# Reading a nanobody's interface with a RelE/ParE toxin

The target was a RelE/ParE family toxin from a type II toxin-antitoxin system of Gammaproteobacteria.

Target sequence: MMRVIYLESYQLSMELVIEHNASRHPENLPGHIDKLSEIQAAFETQVTENPKSCPVNYDLERYFGLQFREYHKDGYRILYRVDDSKAVIVTFIFMSQFQKTSRLLEQFVFRR

Starting nanobody, numbered sequentially along the chain: QWQLVESGGGLVQAGGSLRLSCTASGFTSIIFGMAWYRQTAGNEREWVAFIGLRIPPHYAKSVKGRFTISRDNAKNTVYLQMNSLKPEDTAVYYCATAEFRQGGLRNFEYWGQGTPVTVSS

The predicted pose of the binder on its target:
């Protein structure tokens, strides 16, 4: 069973999602954190059992030259890669469905 | 191994103030945030306030404007300044952590023992 690695970019992007929701709906902050934790747990279950089950984002492959896969649940997306040689799943970004993935990669992964 | 220790509870008259403290020790992971909850007999715990590492303070509607959460990262301590206390604020107050373990988010799995607050009219 493959191991899941969470990059700093994943943590930073998740904090952005939490802060954005809290600024608009502060009364729902604990429920929102619980929801994101549930989504992360569901993601872990799916990708450790079937690492390549989620679709590849071909636009990102064209733009960055790297194969990223996207997990989708409840209006959120998790961007990850499968590293077969090290038997790990590397998670890059946690985002809402309305955020642009290339901008988040530039901001948190490639620091442009 | 790990501990969350609340302190500062007590008896106070309505309109008064109390300051609660919660100190975290023995954690081997990054504490993302800390929250205060409260519980009255026969009821579920109610969220009161949250402060994160990069997330500013947020409050339940019932306490906003009266309570202030703050943190001292050097001491791994979070404070709850409770002003203009009302009898309905009477409860056992608990602190809890949200943390990244192995880089992943874990919701409030660790709780302190609680500190009782009684507000008399």
């Amino acid at each position: 069973m493959m191991r899941v690695i969470y990059l700093e970019s994943y943590q930073l992007s998740m904090e952005l999602v939490i802060e954005h929701n809290a600024s608009r709906h502060p009364e729902n902050l604990p429920g929102h954190i619980d929801k994101l934790s549930e989504i992360q747990a569901a993601f872990e279950t799916q990708v450790t059992e079937n690492p390549k089950s989620c679709p590849v984002n071909y636009d990102l492959e064209r733009y960055f030259g790297l194969q990223f896969r996207e997990y989708h649940k409840d209006g959120y997306r998790i961007l990850y890669r499968v590293d077969d040689s090290k038997a790990v799943i590397v998670t890059f970004i946690f985002m809402s469905q309305f955020q642009k993935t290339s901008r988040l990669l530039e901001q948190f992964v490639f620091r442009r | 191994q790990w501990q969350l220790v609340e302190s500062g509870g007590g008896l106070v008259q309505a309109g008064g103030s109390l300051r609660l403290s919660c100190t975290a020790s023995g954690f081997t992971s990054i504490i993302f945030g800390m929250a205060w909850y409260r519980q009255t007999a026969g009821n579920e715990r109610e969220w009161v306030a949250f402060i994160g590492l990069r997330i500013p303070p947020h409050y339940a509607k019932s306490v906003k404007g009266r309570f202030t959460i703050s943190r001292d990262n050097a001491k791994n301590t979070v404070y709850l300044q409770m002003n203009s206390l009302k009898p309905e604020d009477t409860a056992v107050y608990y602190c809890a952590t949200a943390e990244f373990r192995q880089g992943g988010l874990r919701n409030f799995e660790y709780w302190g023992q609680g500190t009782p607050v009684t507000v008399s009219s």

All structures and binding effects here were predicted by a model, and experiments might show something different.

## CDR2 and the loops beside it

The first trial made F50→R in the binder's CDR2. The starting design could not be placed reliably on the target, so F50 had no known partners. Modeling suggested that the binder lost affinity. The variant's placement was also uncertain, leaving no contacts to explain the loss.

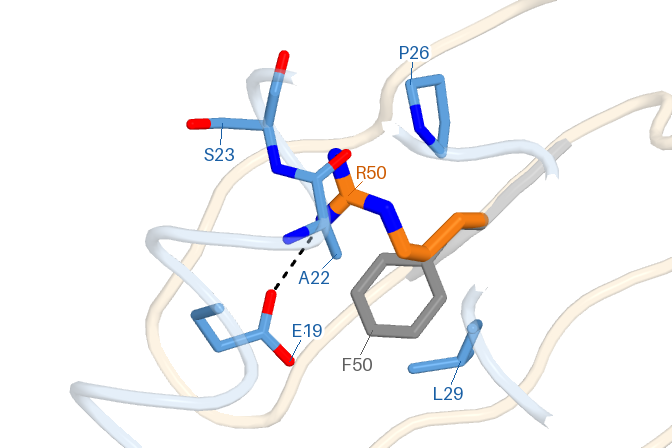
F50→R with the old binder overlaid on the new pose, showing the old side chain in gray, the new one in orange and target E19, A22, S23, P26 and L29 in blue. Only one of the repeated predictions is pictured each time, with dashes for its possible hydrogen bonds; the discussion ignores those that don't recur across predictions.

Next came L53→R, at another CDR2 position with unknown partners. Of the two designs, the variant was predicted to bind far better, and it became the running best. The binder now had a defined pose, with R53 lying against target E15 in a salt bridge. A long, positive side chain probably suited this glutamate-rich helix better than leucine did.

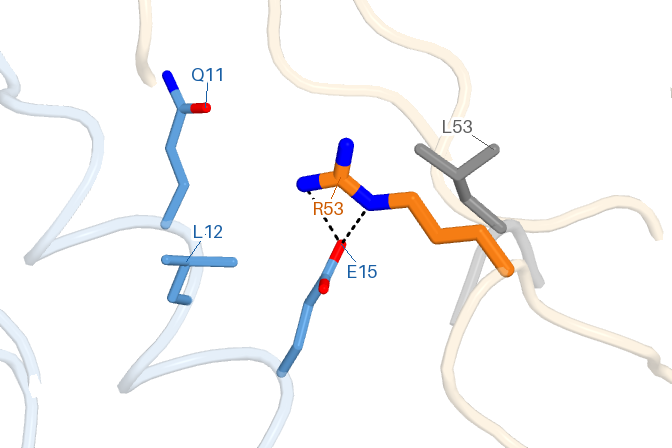
L53→R with target Q11, L12 and E15.

F32→R + R53→Y replaced both that arginine and CDR1's F32, which rested on target E15 and I18. Binding was expected to fall steeply relative to the running best, and no reliable pose remained. Losing the salt bridge, putting a charge beside nonpolar I18, or both could have been responsible.

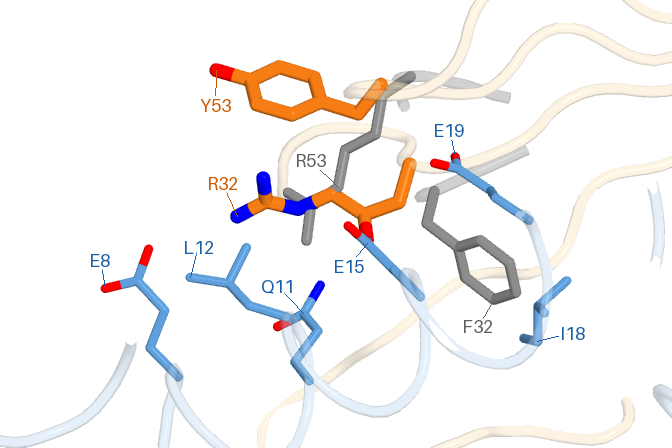
F32→R + R53→Y with target E8, Q11, L12, E15, I18 and E19.

R53→N changed only the binder's salt-bridge partner for target E15. The model indicated a loss of affinity and could no longer settle on a pose. Asparagine is polar but short and neutral, which suggested that the position needed arginine's charge, its reach, or both.

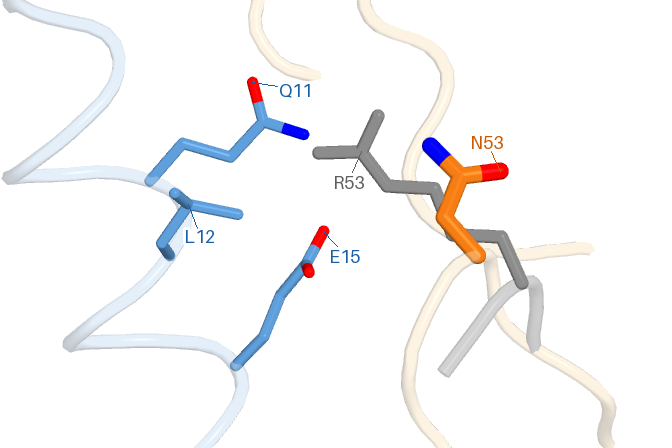
R53→N with target Q11, L12 and E15.

In CDR3, F100→L replaced a ring that lay against target Q11, M14 and E15. Between this variant and the running best, the prediction favored the running best. Leucine may have fitted that surface less well, but the pose was too uncertain to tell.

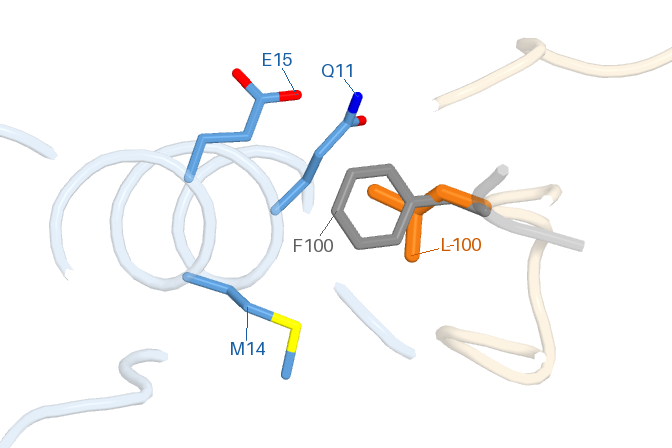
F100→L with target Q11, M14 and E15.

Back in CDR2, P56→G replaced a proline that only grazed target E19. Binding was expected to increase greatly, and the mutation joined R53 in the running best. The backbone of G56 hydrogen-bonded to E19, and binder H58 traded a bond to the backbone of target A22 for one to E19. Glycine has the backbone NH and flexibility that proline lacks, which probably let the loop settle against the glutamate.

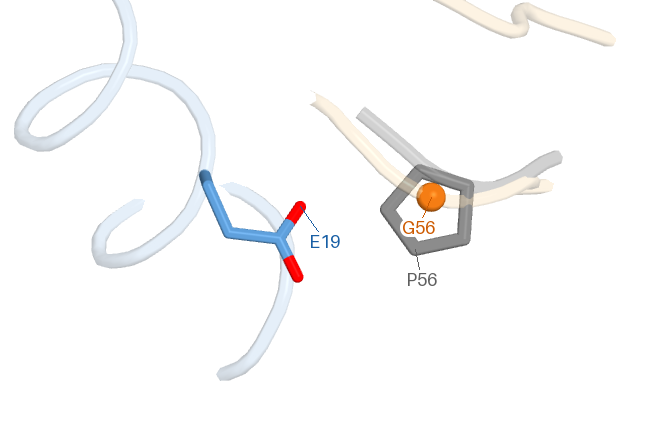
P56→G with target E19.

## Hydrogen bonds and packing along CDR2 and CDR3

G103→I added a branched side chain where the CDR3 backbone hydrogen-bonded to target Q11. Modeling suggested a large loss of affinity. The bond disappeared, I103 merely brushed target Q40 and E44, and binder L105 and N107 lost their respective contacts with target L36 and S37. The loop's shape may have depended on glycine's flexibility.

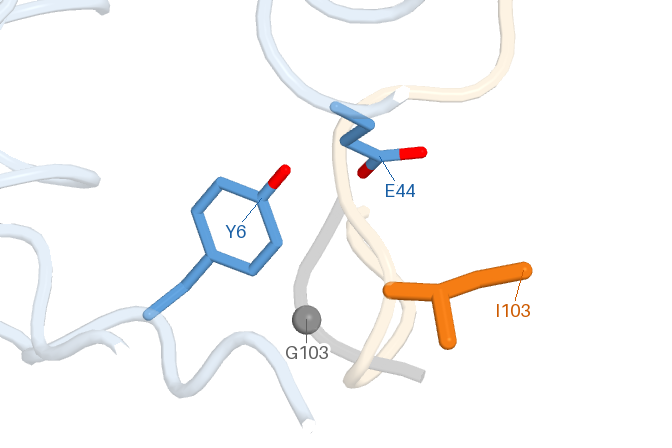
G103→I with target Y6 and E44, the old binder overlaid on the new pose.

H58→Y altered a CDR2 residue that hydrogen-bonded to target E19 and nestled against A22 and L29. The running best was predicted to be the better binder of the two. Tyrosine touched target A22 and P26 but gave up E19 and L29, suggesting that the larger ring could not reproduce histidine's fit.

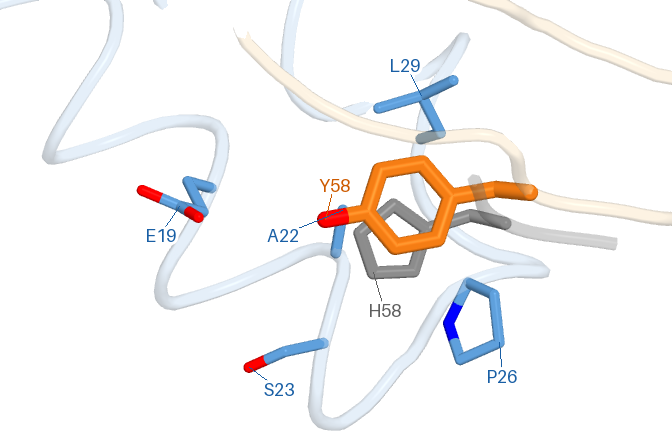
H58→Y with target E19, A22, S23, P26 and L29.

N107→F replaced a CDR3 asparagine that hydrogen-bonded to target D34 and S37. Binding was expected to decrease sharply. Phenylalanine leaned on target I33 without those bonds, while binder L105 lost I33 and G103 lost its bond to target Q11. The ring probably crowded the rest of the loop.

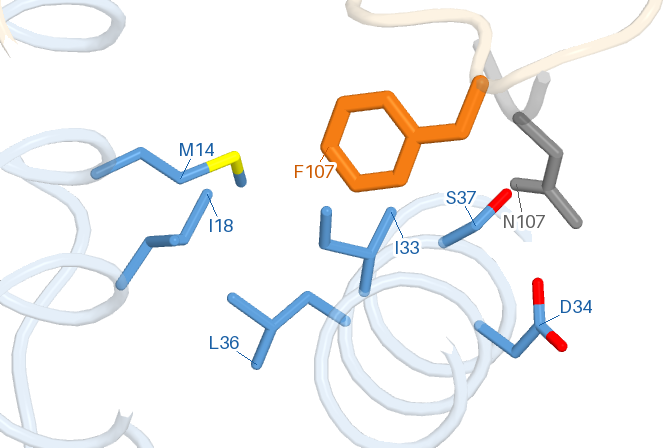
N107→F with target M14, I18, I33, D34, L36 and S37.

N107→E put an acid in place of the same partner of target D34 and S37. In the model, the binder lost much of its affinity. E107 sat close to the negative D34, so repulsion was a likely cause, and the same G103 and L105 contacts disappeared.

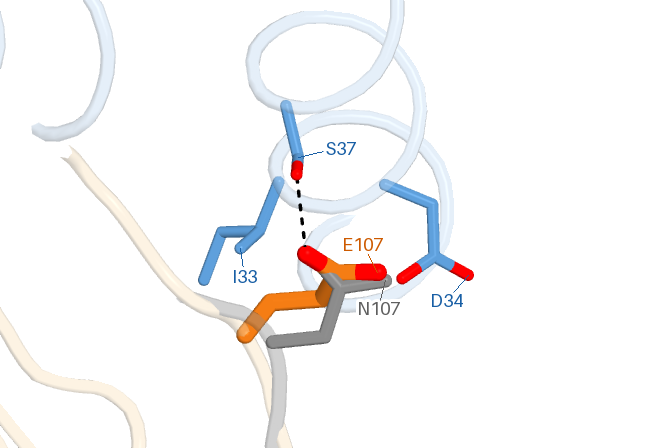
N107→E with target I33, D34 and S37.

I55→V trimmed one carbon from a CDR2 side chain that lay across target E15, I18 and E19. The predicted comparison favored the running best by a wide margin. Valine kept I18 and E19 but no longer reached E15, and binder N107 lost its bond to target S37. Isoleucine's extra length may have helped seat the whole binder.

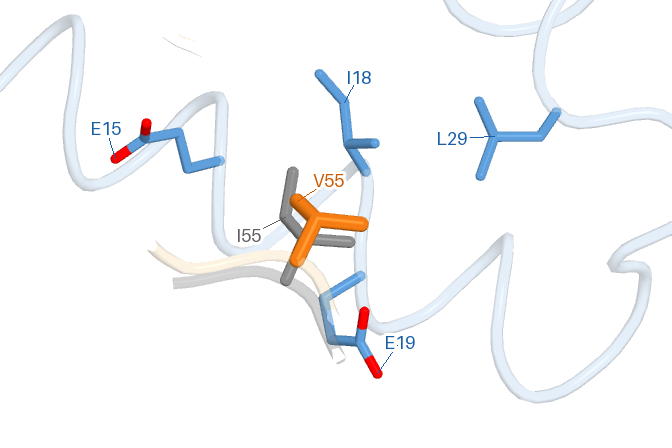
I55→V with target E15, I18, E19 and L29.

## Along the CDR3 loop

F100→H + N107→G changed both the ring resting on target Q11, M14 and E15 and the amide bonded to target D34 and S37. Binding was expected to increase, and both mutations were carried forward. H100 made no consistent target contact, while G107 bonded to S37 through its backbone. In CDR1, I31 gained target Q11, and F32 left I18 for Q11 and M14. Smaller CDR3 residues may have allowed this rearrangement, but neither mutation was tested alone, so neither could take the credit.

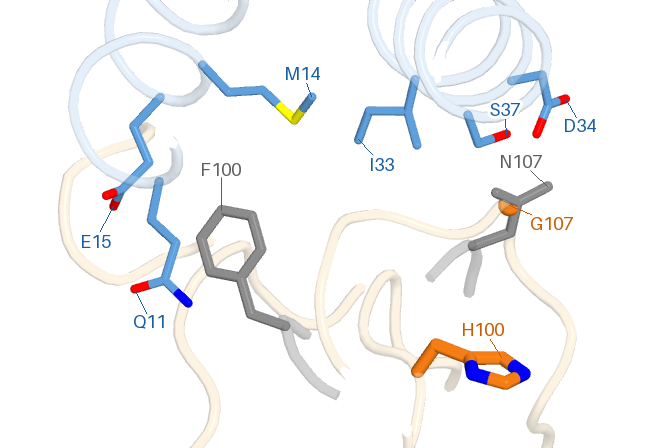
F100→H + N107→G with target Q11, M14, E15, I33, D34 and S37.

F108→I replaced a binder ring that sat against target P30 and I33. Modeling pointed to lower affinity. Isoleucine touched the same residues, so its contacts did not explain the drop, although a broad, flat ring may cover that nonpolar patch better. CDR1 also lost its new contacts with target Q11 and M14.

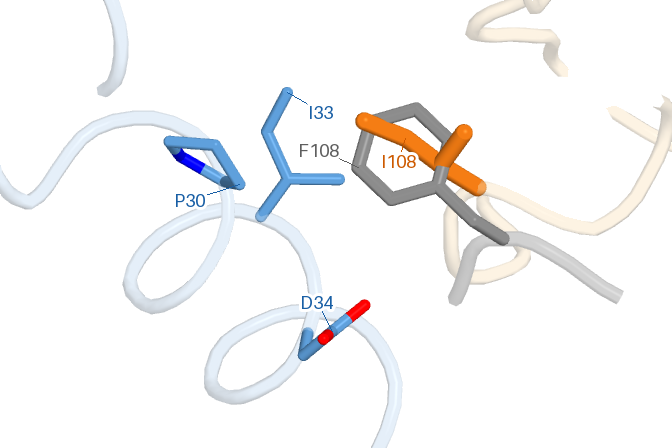
F108→I with target P30, I33 and D34.

G104→L added bulk where the binder only skimmed target Y6 and Q40. Neither design was predicted to bind appreciably better, so the running best kept glycine. Leucine made fuller contact with both residues, while CDR1 again let go of target Q11 and M14. There appeared to be room here, but filling it brought no net benefit.

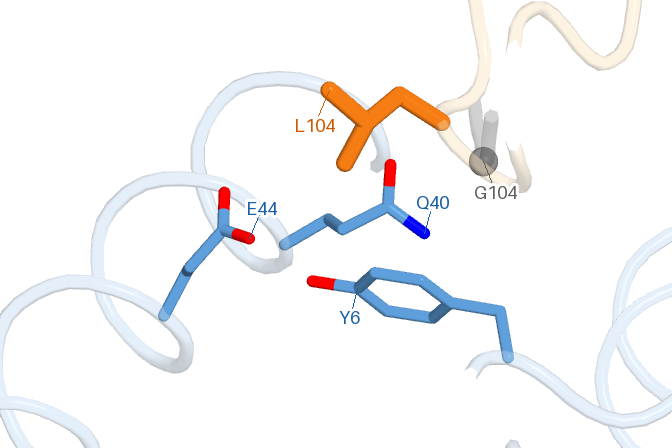
G104→L with target Y6, Q40 and E44.

## In and around CDR2

Y59→L changed a CDR2 residue in glancing contact with target P26. Binding was expected to stay about level with the running best, and tyrosine was kept. Leucine touched P26 just as lightly, consistent with a position on the rim of the interface.

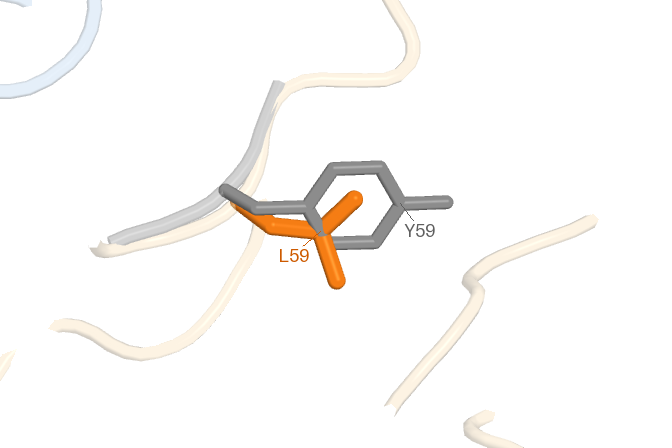
Y59→L, with no target residue near enough to draw.

I55→A + G107→R altered the CDR2 side chain resting on target E15 and I18 and the CDR3 glycine bonded to target S37. Modeling suggested a severe loss of affinity, with no dependable pose. Shortening position 55 and enlarging position 107 had each been unfavorable before, so either could have contributed.

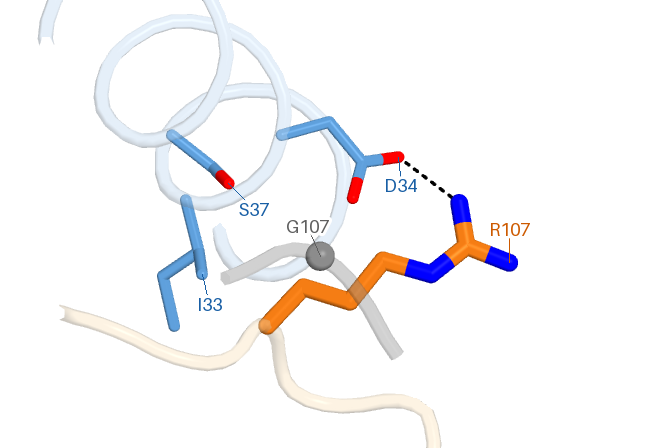
G107→R with target I33, D34 and S37.

G56→D placed an acid where the binder's backbone hydrogen-bonded to target E19. Of the two designs, the running best was the stronger predicted binder. The backbone bond survived, but aspartate brought its negative charge close to E19, and repulsion probably made the fit less favorable.

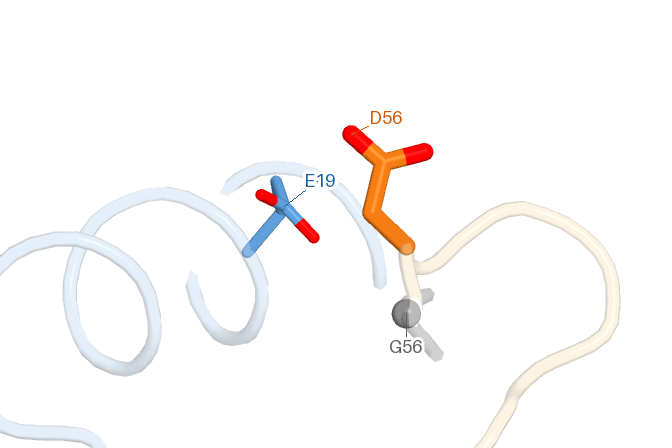
G56→D with target E19.

R53→L + H58→Y replaced the binder's arginine, by now salt-bridged to target E8 and E15, and the histidine that bonded to target E19 and touched A22 and L29. Binding was expected to fall far below that of the running best. L53 only brushed target Q11 and E15, while Y58 kept A22 and L29 but lost E19. Giving up these polar links to the acidic helix was the likely cause, in line with the earlier single mutations at both positions.

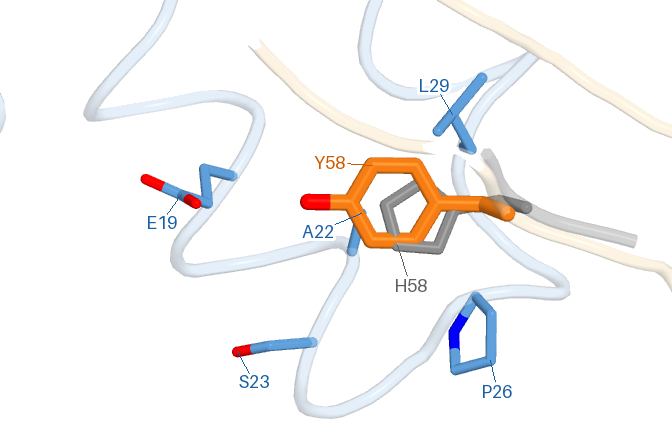
H58→Y with target E19, A22, S23, P26 and L29.

## The whole interface

The best design overall carried L53→R + P56→G + F100→H + N107→G. It was predicted to bind far better than the start, with a confidently modeled interface.

Final sequence: QWQLVESGGGLVQAGGSLRLSCTASGFTSIIFGMAWYRQTAGNEREWVAFIGRRIGPHYAKSVKGRFTISRDNAKNTVYLQMNSLKPEDTAVYYCATAEHRQGGLRGFEYWGQGTPVTVSS

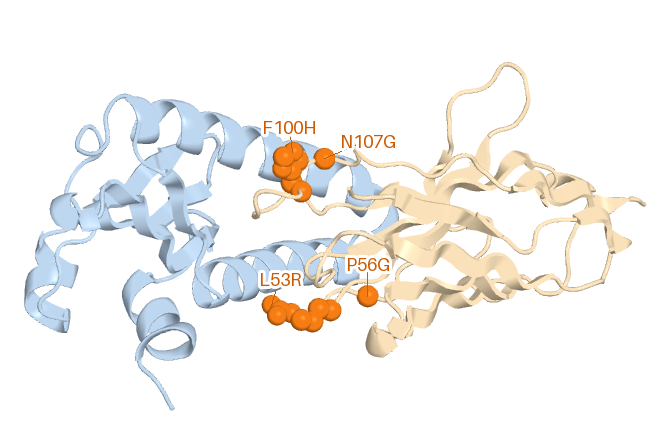
The final complex, with the target in pale blue, the binder in pale orange and the side chains that differ from the start as orange spheres.

Against the target's acidic helix, the predictions favored a CDR2 with a long, positive arginine at 53 to pair with E8 and E15, and a full-length isoleucine at 55 to rest on E15 and I18. Glycine at 56 and histidine at 58 supplied hydrogen bonds to target E19. Nearby, the binder's I31 and F32 covered target Q11, with F32 extending to M14 and E15.

Around target P26, L29, P30 and I33, the favored design presented nonpolar side chains: W47, F50, L105 and F108. Of these, only position 108 was compared with another nonpolar residue, and the ring was preferred. Binder R106 added a salt bridge to target E44, though it was never varied. CDR3 did best with glycine at 103, and with glycine at 107 when paired with histidine at 100. Binder positions 59 and 104 tolerated leucine without gain.

The predictions argued against acidic side chains beside target E19 or D34, bulk at binder positions 103 and 107, a shorter side chain at 55, and mutations that gave up the salt bridges at 53 or the hydrogen bond at 58.